# Side-chain swaps in a minibinder against an XRE family regulator

The target is an XRE family transcriptional regulator. Its site combines a helical surface, where nonpolar patches lie among charged residues, with a group of strands and adjoining loops.

Target sequence: MSTADEGPRPAGSAATGSDRRPAGTAAADRDRRRTSSAAAAAGAQIQRLRRQRGMSQAELARRTGLSKATLSQLEAGMGNPTIDTLDAVAVALAVPLTDLLTRAGDPGVVHLPATAAAGDGPTRELLRRISGGHSLEIWRLRLPPETAVDGVPHAPGTTEHLLLASGHLVAGPADDPRGLEPGDMLAFAGDAPHCYRTGDLPADVTVVIASPVAG

Starting minibinder, 94 residues: SEVEKLYEEVESKIEYDEDNADLAELAMKIMKQMVTSRYPNLEVIAEIFEKGKKPVQDFLDKIDEAGDDFNEETFRDLLEEFLNDLSLVMFQYI

Here is the predicted structure of the unmutated complex.
Amino acid sequence: MSTADEGPRPAGSAATGSDRRPAGTAAADRDRRRTSSAAAAAGAQIQRLRRQRGMSQAELARRTGLSKATLSQLEAGMGNPTIDTLDAVAVALAVPLTDLLTRAGDPGVVHLPATAAAGDGPTRELLRRISGGHSLEIWRLRLPPETAVDGVPHAPGTTEHLLLASGHLVAGPADDPRGLEPGDMLAFAGDAPHCYRTGDLPADVTVVIASPVAG
Amino acid sequence: SEVEKLYEEVESKIEYDEDNADLAELAMKIMKQMVTSRYPNLEVIAEIFEKGKKPVQDFLDKIDEAGDDFNEETFRDLLEEFLNDLSLVMFQYI
Repeated sequence: MSTADEGPRPAGSAATGSDRRPAGTAAADRDRRRTSSAAAAAGAQIQRLRRQRGMSQAELARRTGLSKATLSQLEAGMGNPTIDTLDAVAVALAVPLTDLLTRAGDPGVVHLPATAAAGDGPTRELLRRISGGHSLEIWRLRLPPETAVDGVPHAPGTTEHLLLASGHLVAGPADDPRGLEPGDMLAFAGDAPHCYRTGDLPADVTVVIASPVAG
Repeated sequence: SEVEKLYEEVESKIEYDEDNADLAELAMKIMKQMVTSRYPNLEVIAEIFEKGKKPVQDFLDKIDEAGDDFNEETFRDLLEEFLNDLSLVMFQYI
């Protein structure tokens, strides 16, 4: 809110009167459109997630400390929620904040054509991210020959699943690694030291990382 | 906390137009949540926050480049790109 008035309240404080209308400048218009675009992206998703949980608007409002009117506006893609408000809604719905903001619904058939490896180092491709209850990521990891990767322990309860498509791979817990042949699957605790090693052949492996959402 | 100190240090290095303050806060908060939900080790978190500056900065720069064309669909596209770039940084620490 910009005015020539230097009254007792700074421009950055609570607005007197109208909800701190910004000036009609191009910059102020962009700011409003940017904020409105984020709010619009969240509204339909909040409603969908709430309904999936059998939760009324009144119940979600109670859990978040919002009025029902405010929540109704938010679900309609209206209003100007703070990031803290969106986060409180995400917590009440037991989802990551990103679930409110990304596209949801049935993706239909997803087909990702194979790509050629680029260069001669490790190549990493995110194939899928699946949210809801657990966080699942599906990755393609291609390791050159004579490569060793020391895994970094993830958050408690994380598991990893390896599906070897080609080559040979020694992987798993750092103190109990296992040899994999094409077609093998190995699952192990990803929250402890672990490793991946190739010998004289490269390896093409699918990595599924599963993490508990609540923990 | 130590994570908040690391977050604040990285946040201080992000360059953004004041018109993007809320979206900068959003991107930084998303990074903090994704990284800390995956990694408990403080040194790993610090490394990923440092490398994650580029995805955050690219997100904000592309919002500015969109200018008057920025809308809900553009926001969703840029957000997904940001999440993918950040995921690539994180996966270096498999």

All structures and outcomes here are a structural model's predictions, plausible but untested by experiment. Each candidate is compared with the reference, the best design so far, and its swaps carry forward only where stated. Swaps always name binder residues.

## p.Tyr39Ile/p.Ser87Tyr

Loop residue Tyr39 lies against target Val152 and His154. Ser87, in helix 4, hydrogen-bonds to target Arg129 and touches Trp139. The candidate comes out about level in the prediction. Tyr87 spreads across target Leu126, Arg129, Glu137 and Trp139, while Ile39 finds no lasting partner.

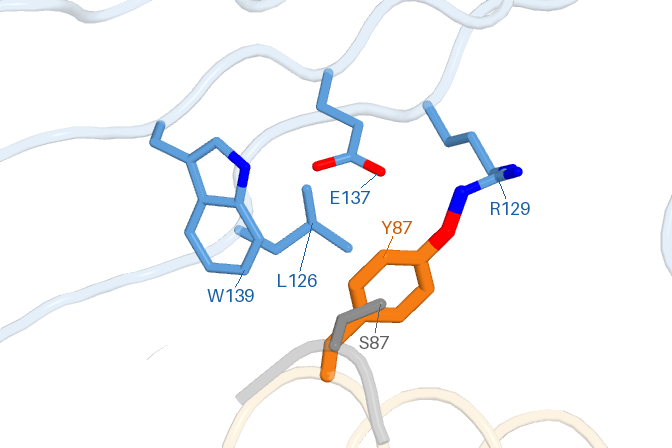
The p.Ser87Tyr swap, old side chain gray and new orange, with target Leu126, Arg129, Glu137 and Trp139 in blue. Throughout, dashed lines are the polar contacts of just the one model drawn; the text counts only contacts that most of the models share.

## p.Tyr39Ser

Here Tyr39, which covers target Val152 and His154, changes alone. Predicted binding hardly moves. Ser39 loses those contacts and nearby packing loosens, while binder Asp22 gains a hydrogen bond to target Thr35. The ring appears dispensable.

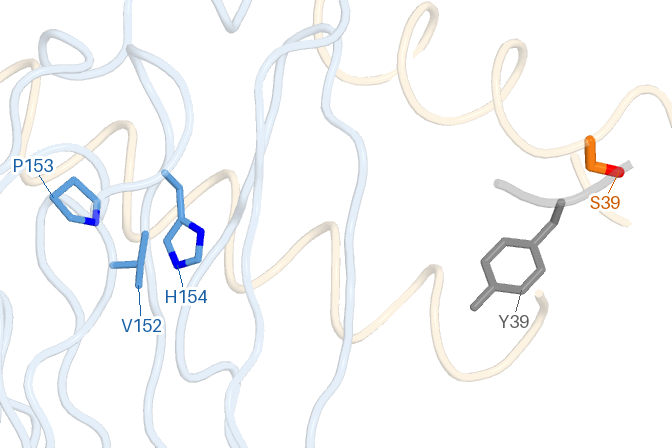
The p.Tyr39Ser swap beside target Val152, Pro153 and His154.

## p.Phe75Ala/p.Leu83Asp

In helix 4, Phe75 rests on target Ala38, Ala41 and Leu101, and Leu83 on target Thr98. The pair is predicted to diminish binding. The binder cannot be placed reliably, so its new contacts are unknown. Losing a large ring or adding a charge could each disrupt nonpolar packing.

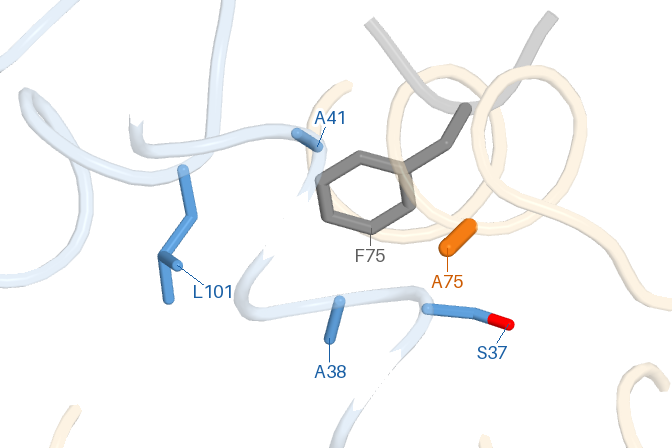
The p.Phe75Ala swap with target Ala38, Ala41 and Leu101.

## p.Leu83Glu

Leu83, next to target Thr98, becomes glutamate. Modelled binding stays about the same. Glu83 still touches Thr98 and forms a salt bridge with target Arg129. This tolerance of charge casts suspicion on p.Phe75Ala in the previous candidate, although the shorter aspartate may behave differently.

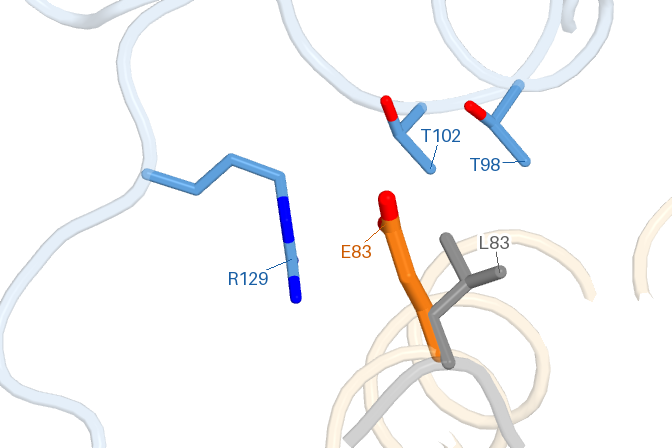
The p.Leu83Glu swap with target Thr98, Thr102 and Arg129.

## p.Leu26Phe/p.Asn84Asp

Leu26, in helix 2, nestles among target Ile83, Leu97 and Leu101. Asn84, in helix 4, only grazes target Leu126 and Arg129. This candidate comes out behind in the prediction. No trustworthy bound arrangement emerges. Phenylalanine may crowd the nonpolar patch, but the two swaps cannot be separated.

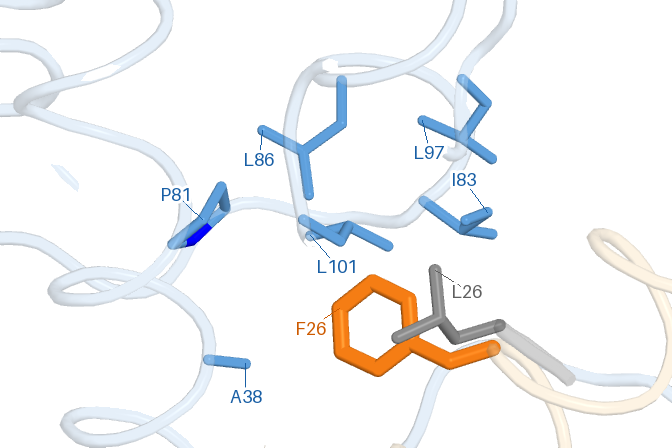
The p.Leu26Phe swap among target Ile83, Leu97 and Leu101.

## p.Asp19Ala/p.Asp22Ser

Loop residue Asp19 touches target Ala27, and Asp22, in helix 2, brushes target Thr35 and Ile83. Together the swaps are predicted to boost binding, and both enter the reference. Ala19 meets target Arg30 and makes a backbone hydrogen bond with Arg34. Binder Ser22 and the backbone of Ala21 hydrogen-bond to target Asp31. Shedding two negative charges plausibly lets this segment approach that acidic residue.

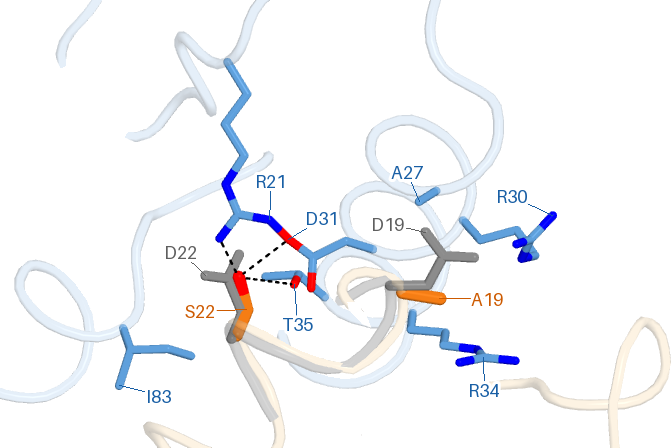
The p.Asp19Ala/p.Asp22Ser swaps with target Arg30, Asp31 and Arg34.

## p.Ser37Thr/p.Glu73Ala

Binder Ser37, in helix 2, scarcely reaches target Ala155, and Glu73, in helix 4, skims target Arg103. The prediction is essentially unchanged. Thr37 meets target Ala214, and Ala73 has no regular partner. Both positions seem peripheral.

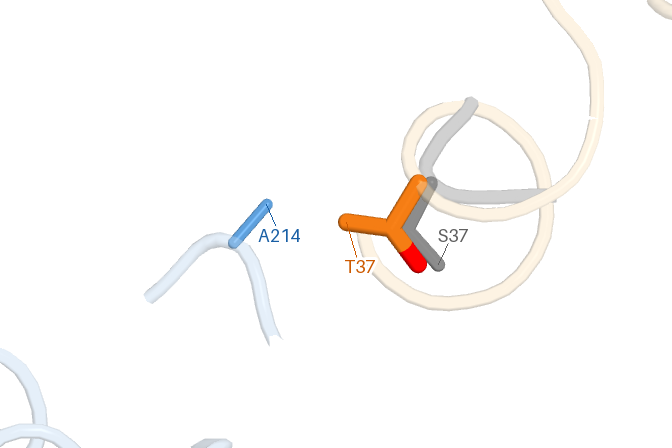
The p.Ser37Thr swap beside target Ala214.

## p.Gln33Tyr

Gln33, in helix 2, hydrogen-bonds to the backbone of target Leu97. With tyrosine, expected binding holds steady. The ring leans on target Pro96, perhaps repaying the lost hydrogen bond with packing.

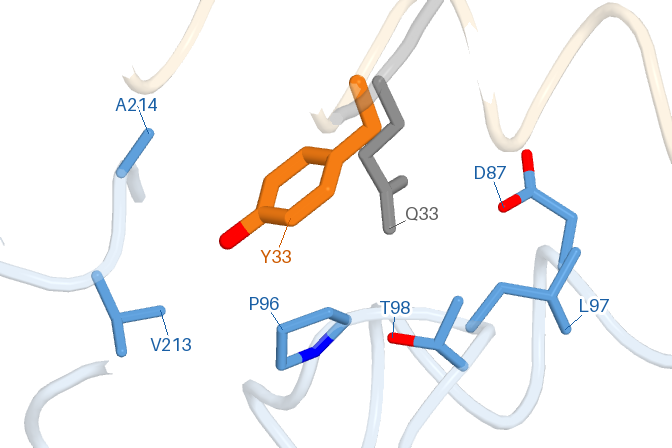
The p.Gln33Tyr swap near target Asp87, Pro96 and Leu97.

## p.Leu83Met

Leu83, on target Thr98, gives way to a longer, flexible side chain. The candidate roughly ties with the reference in the prediction. Met83 additionally reaches target Thr102 and Arg129, so a wider footprint need not bring an advantage.

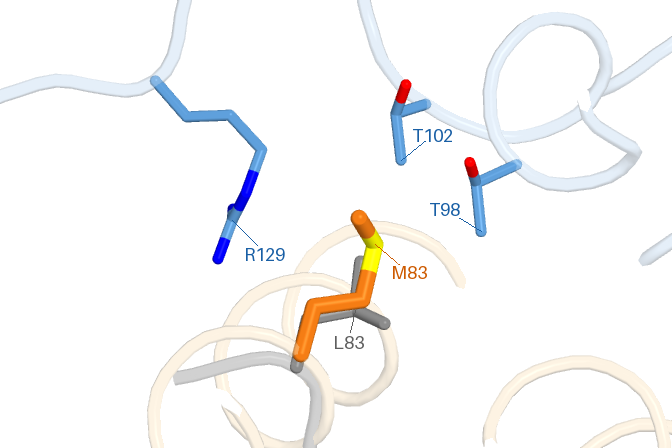
The p.Leu83Met swap with target Thr98, Thr102 and Arg129.

## p.Ile94Arg

The binder's C-terminal Ile94 touches target Tyr196 and makes backbone hydrogen bonds with His154 and His194. Arginine comes out ahead in the prediction and joins the reference. Arg94 pairs backbone to backbone with target Gly151 and lies against His154 and Ile209. No salt bridge appears, so the benefit may come from a reseated terminus and packing by the long side chain.

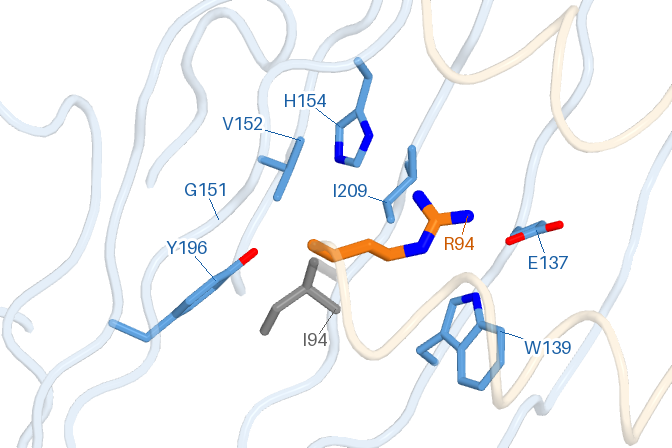
The p.Ile94Arg swap with target Gly151, His154, Tyr196 and Ile209.

## p.Phe91Met

Phe91, in helix 4, sits on target strand residues Arg124, Trp139 and Ile209. Methionine leaves predicted binding much as it is. Only the Arg124 contact survives, and the contacts do not explain why this costs so little.

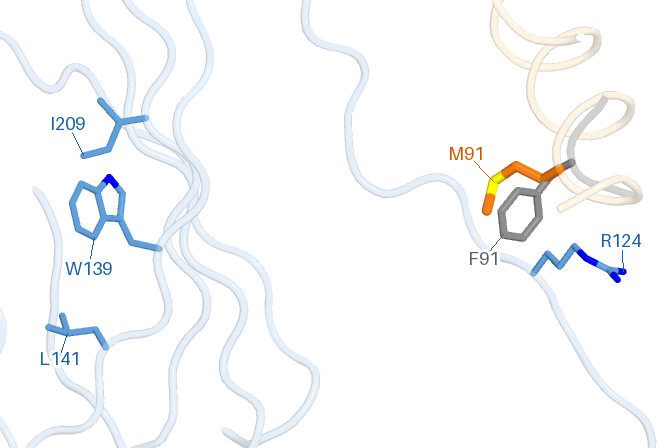
The p.Phe91Met swap facing target Arg124, Trp139 and Ile209.

## p.Phe91Val

The same ring, over target Arg124, Trp139 and Ile209, becomes a small branched side chain. The prediction shows no clear difference. Val91 retains Arg124 and Trp139, suggesting that a smaller nonpolar residue suffices.

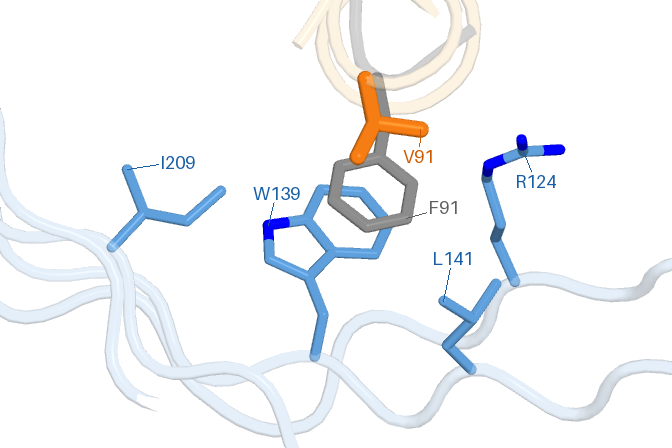
The p.Phe91Val swap facing target Arg124, Trp139 and Ile209.

## p.Glu72Asp

Glu72, in helix 4, lies against target Ala40 and Ala41. Shortening it is neutral in the prediction. Asp72 preserves both the charge and the contacts, which probably explains the tie.

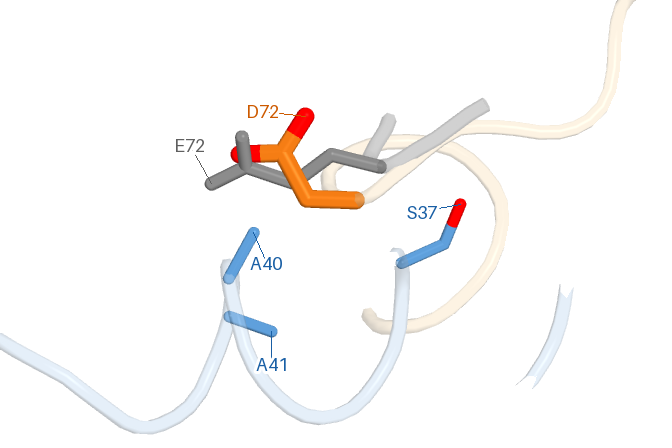
The p.Glu72Asp swap beside target Ser37, Ala40 and Ala41.

## p.Ala21Ile/p.Glu80Pro

Ala21, in helix 2, hydrogen-bonds through its backbone to target Asp31. Glu80, in helix 4, lightly meets target Thr102 and Arg103. Computed binding remains comparable. Ile21 keeps the backbone bond, Pro80 makes no stable contact, and some packing elsewhere is lost. Proline often strains helices, but no net penalty shows here.

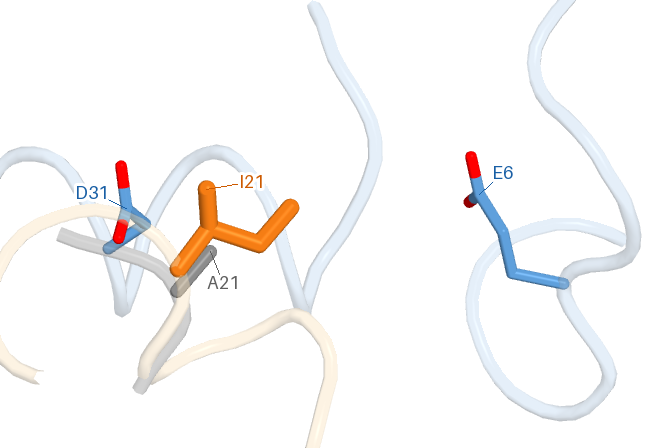
The p.Ala21Ile swap with target Glu6 and Asp31.

## p.Leu26Val/p.Arg94Lys

Leu26 contacts target Ile83, Leu97 and Leu101, while Arg94 engages target Gly151, His154 and Ile209. These swaps are predicted to diminish binding. Val26 reaches only Ile83. Lys94 takes new partners, including target Tyr196 and, through a salt bridge, Glu160. Valine may underfill its patch, though the rearranged terminus could also be responsible.

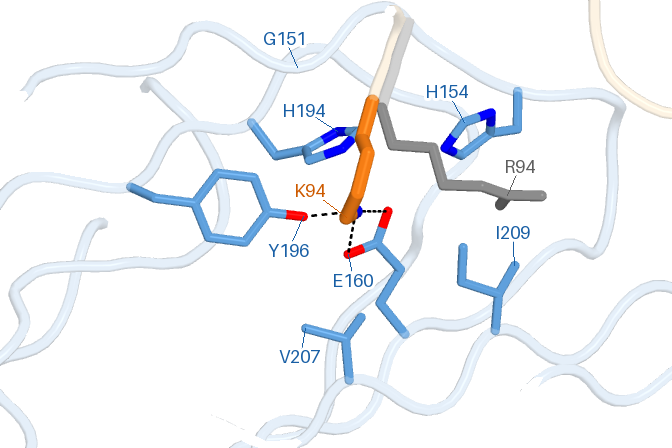
The p.Arg94Lys swap with target Gly151, Glu160 and Tyr196.

## p.Glu72Trp/p.Arg94Thr

Glu72 borders target Ala40 and Ala41, and Arg94 meets target Gly151, His154 and Ile209. In the prediction, this candidate comes out far behind. Trp72 touches target Ser37 and Ala40, and Thr94 keeps only His154. Lost terminal contacts, the bulk of tryptophan, or both may account for the drop.

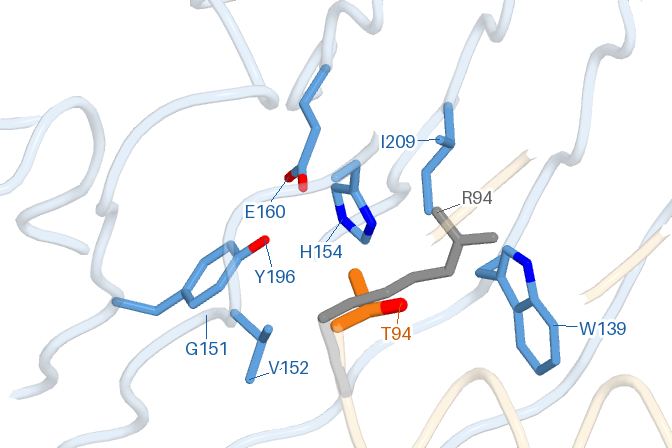
The p.Arg94Thr swap with target Gly151, His154 and Ile209.

## p.Ala19Asn/p.Arg94Ile

Ala19 rests on target Arg30, and Arg94 lies by target Gly151, His154 and Ile209. The combination comes out behind in the prediction. Asn19 hydrogen-bonds to target Arg30 and Arg34, while Ile94 resumes its earlier contacts around target His194 and Tyr196. Since arginine outranks isoleucine as a single swap, that reversal is the likelier cause.

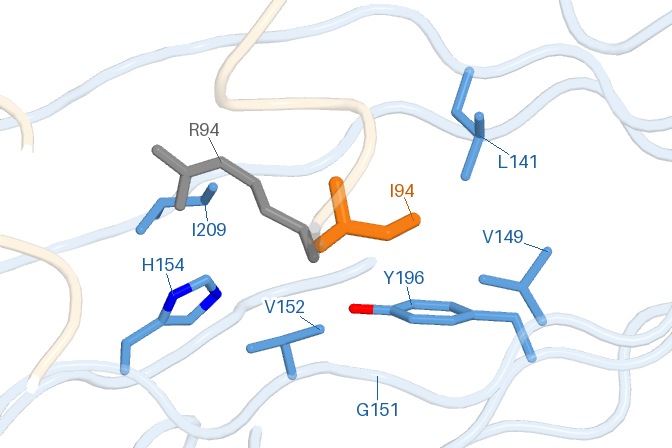
The p.Arg94Ile swap with target Val149, His154 and Tyr196.

## p.Leu23Met/p.Glu25Leu

In helix 2, Leu23 leans on target Arg34, and Glu25 touches target Ile83 close to the like-charged Asp84. The pair is predicted to boost binding and is kept. Met23 and Leu25 hold the same packing partners, while binder Glu18 and Ala19 gain contacts along the target helix. Relief of charge repulsion is a reasonable explanation, though neither swap is tested alone.

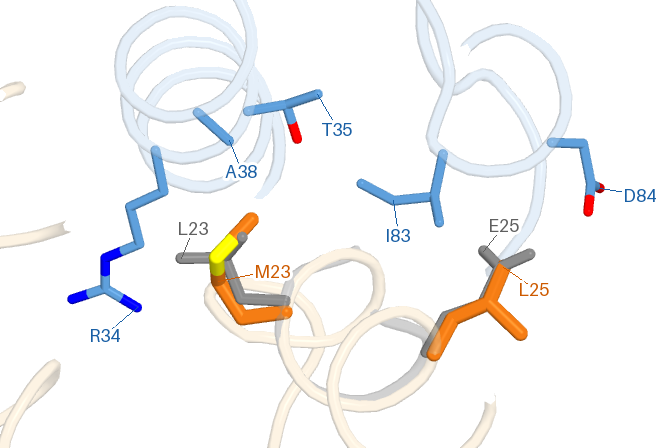
The p.Leu23Met/p.Glu25Leu swaps with target Arg34, Ile83 and Asp84.

## The resulting design

The best design carries p.Asp19Ala/p.Asp22Ser/p.Leu23Met/p.Glu25Leu/p.Ile94Arg. It comes out far ahead of the start in the prediction, with a confidently modelled interface.

Final sequence: SEVEKLYEEVESKIEYDEANASMALLAMKIMKQMVTSRYPNLEVIAEIFEKGKKPVQDFLDKIDEAGDDFNEETFRDLLEEFLNDLSLVMFQYR

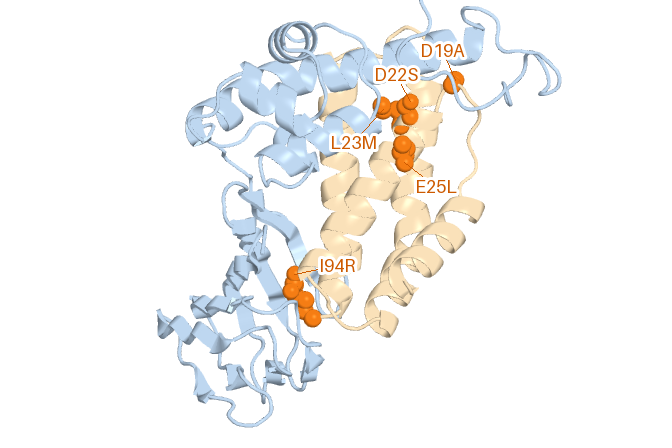
The whole complex, target pale blue and binder pale orange, with side chains that differ from the start as orange spheres.

## What this target wants from a binder

The predictions favor a nonpolar core, with binder Leu26 against target Ile83, Leu97 and Leu101, and binder Phe75 against target Ala38, Ala41 and Leu101. Resizing either looks risky, although the evidence comes from paired swaps.

Near target Asp31 and Asp84, they favor avoiding negative charge: small neutral residues at binder positions 19 and 22, and leucine at 25 alongside methionine at 23. Complementary charges remain in the model, with binder Lys29, Arg38 and Asp64 pairing with target Asp84, Glu137 and Arg34, respectively.

At binder position 94 they favor arginine. Every candidate that replaces it falls behind, though each carries a second swap. Arg94 is not among the final model's steady contacts, so its mechanism remains uncertain.

Binder positions 33, 39, 83 and 91 accept the single swaps tried, as does 72 with aspartate. Extra contacts alone are a poor guide: the predictions favor preserving the core's fit and removing acidic side chains near the target's own.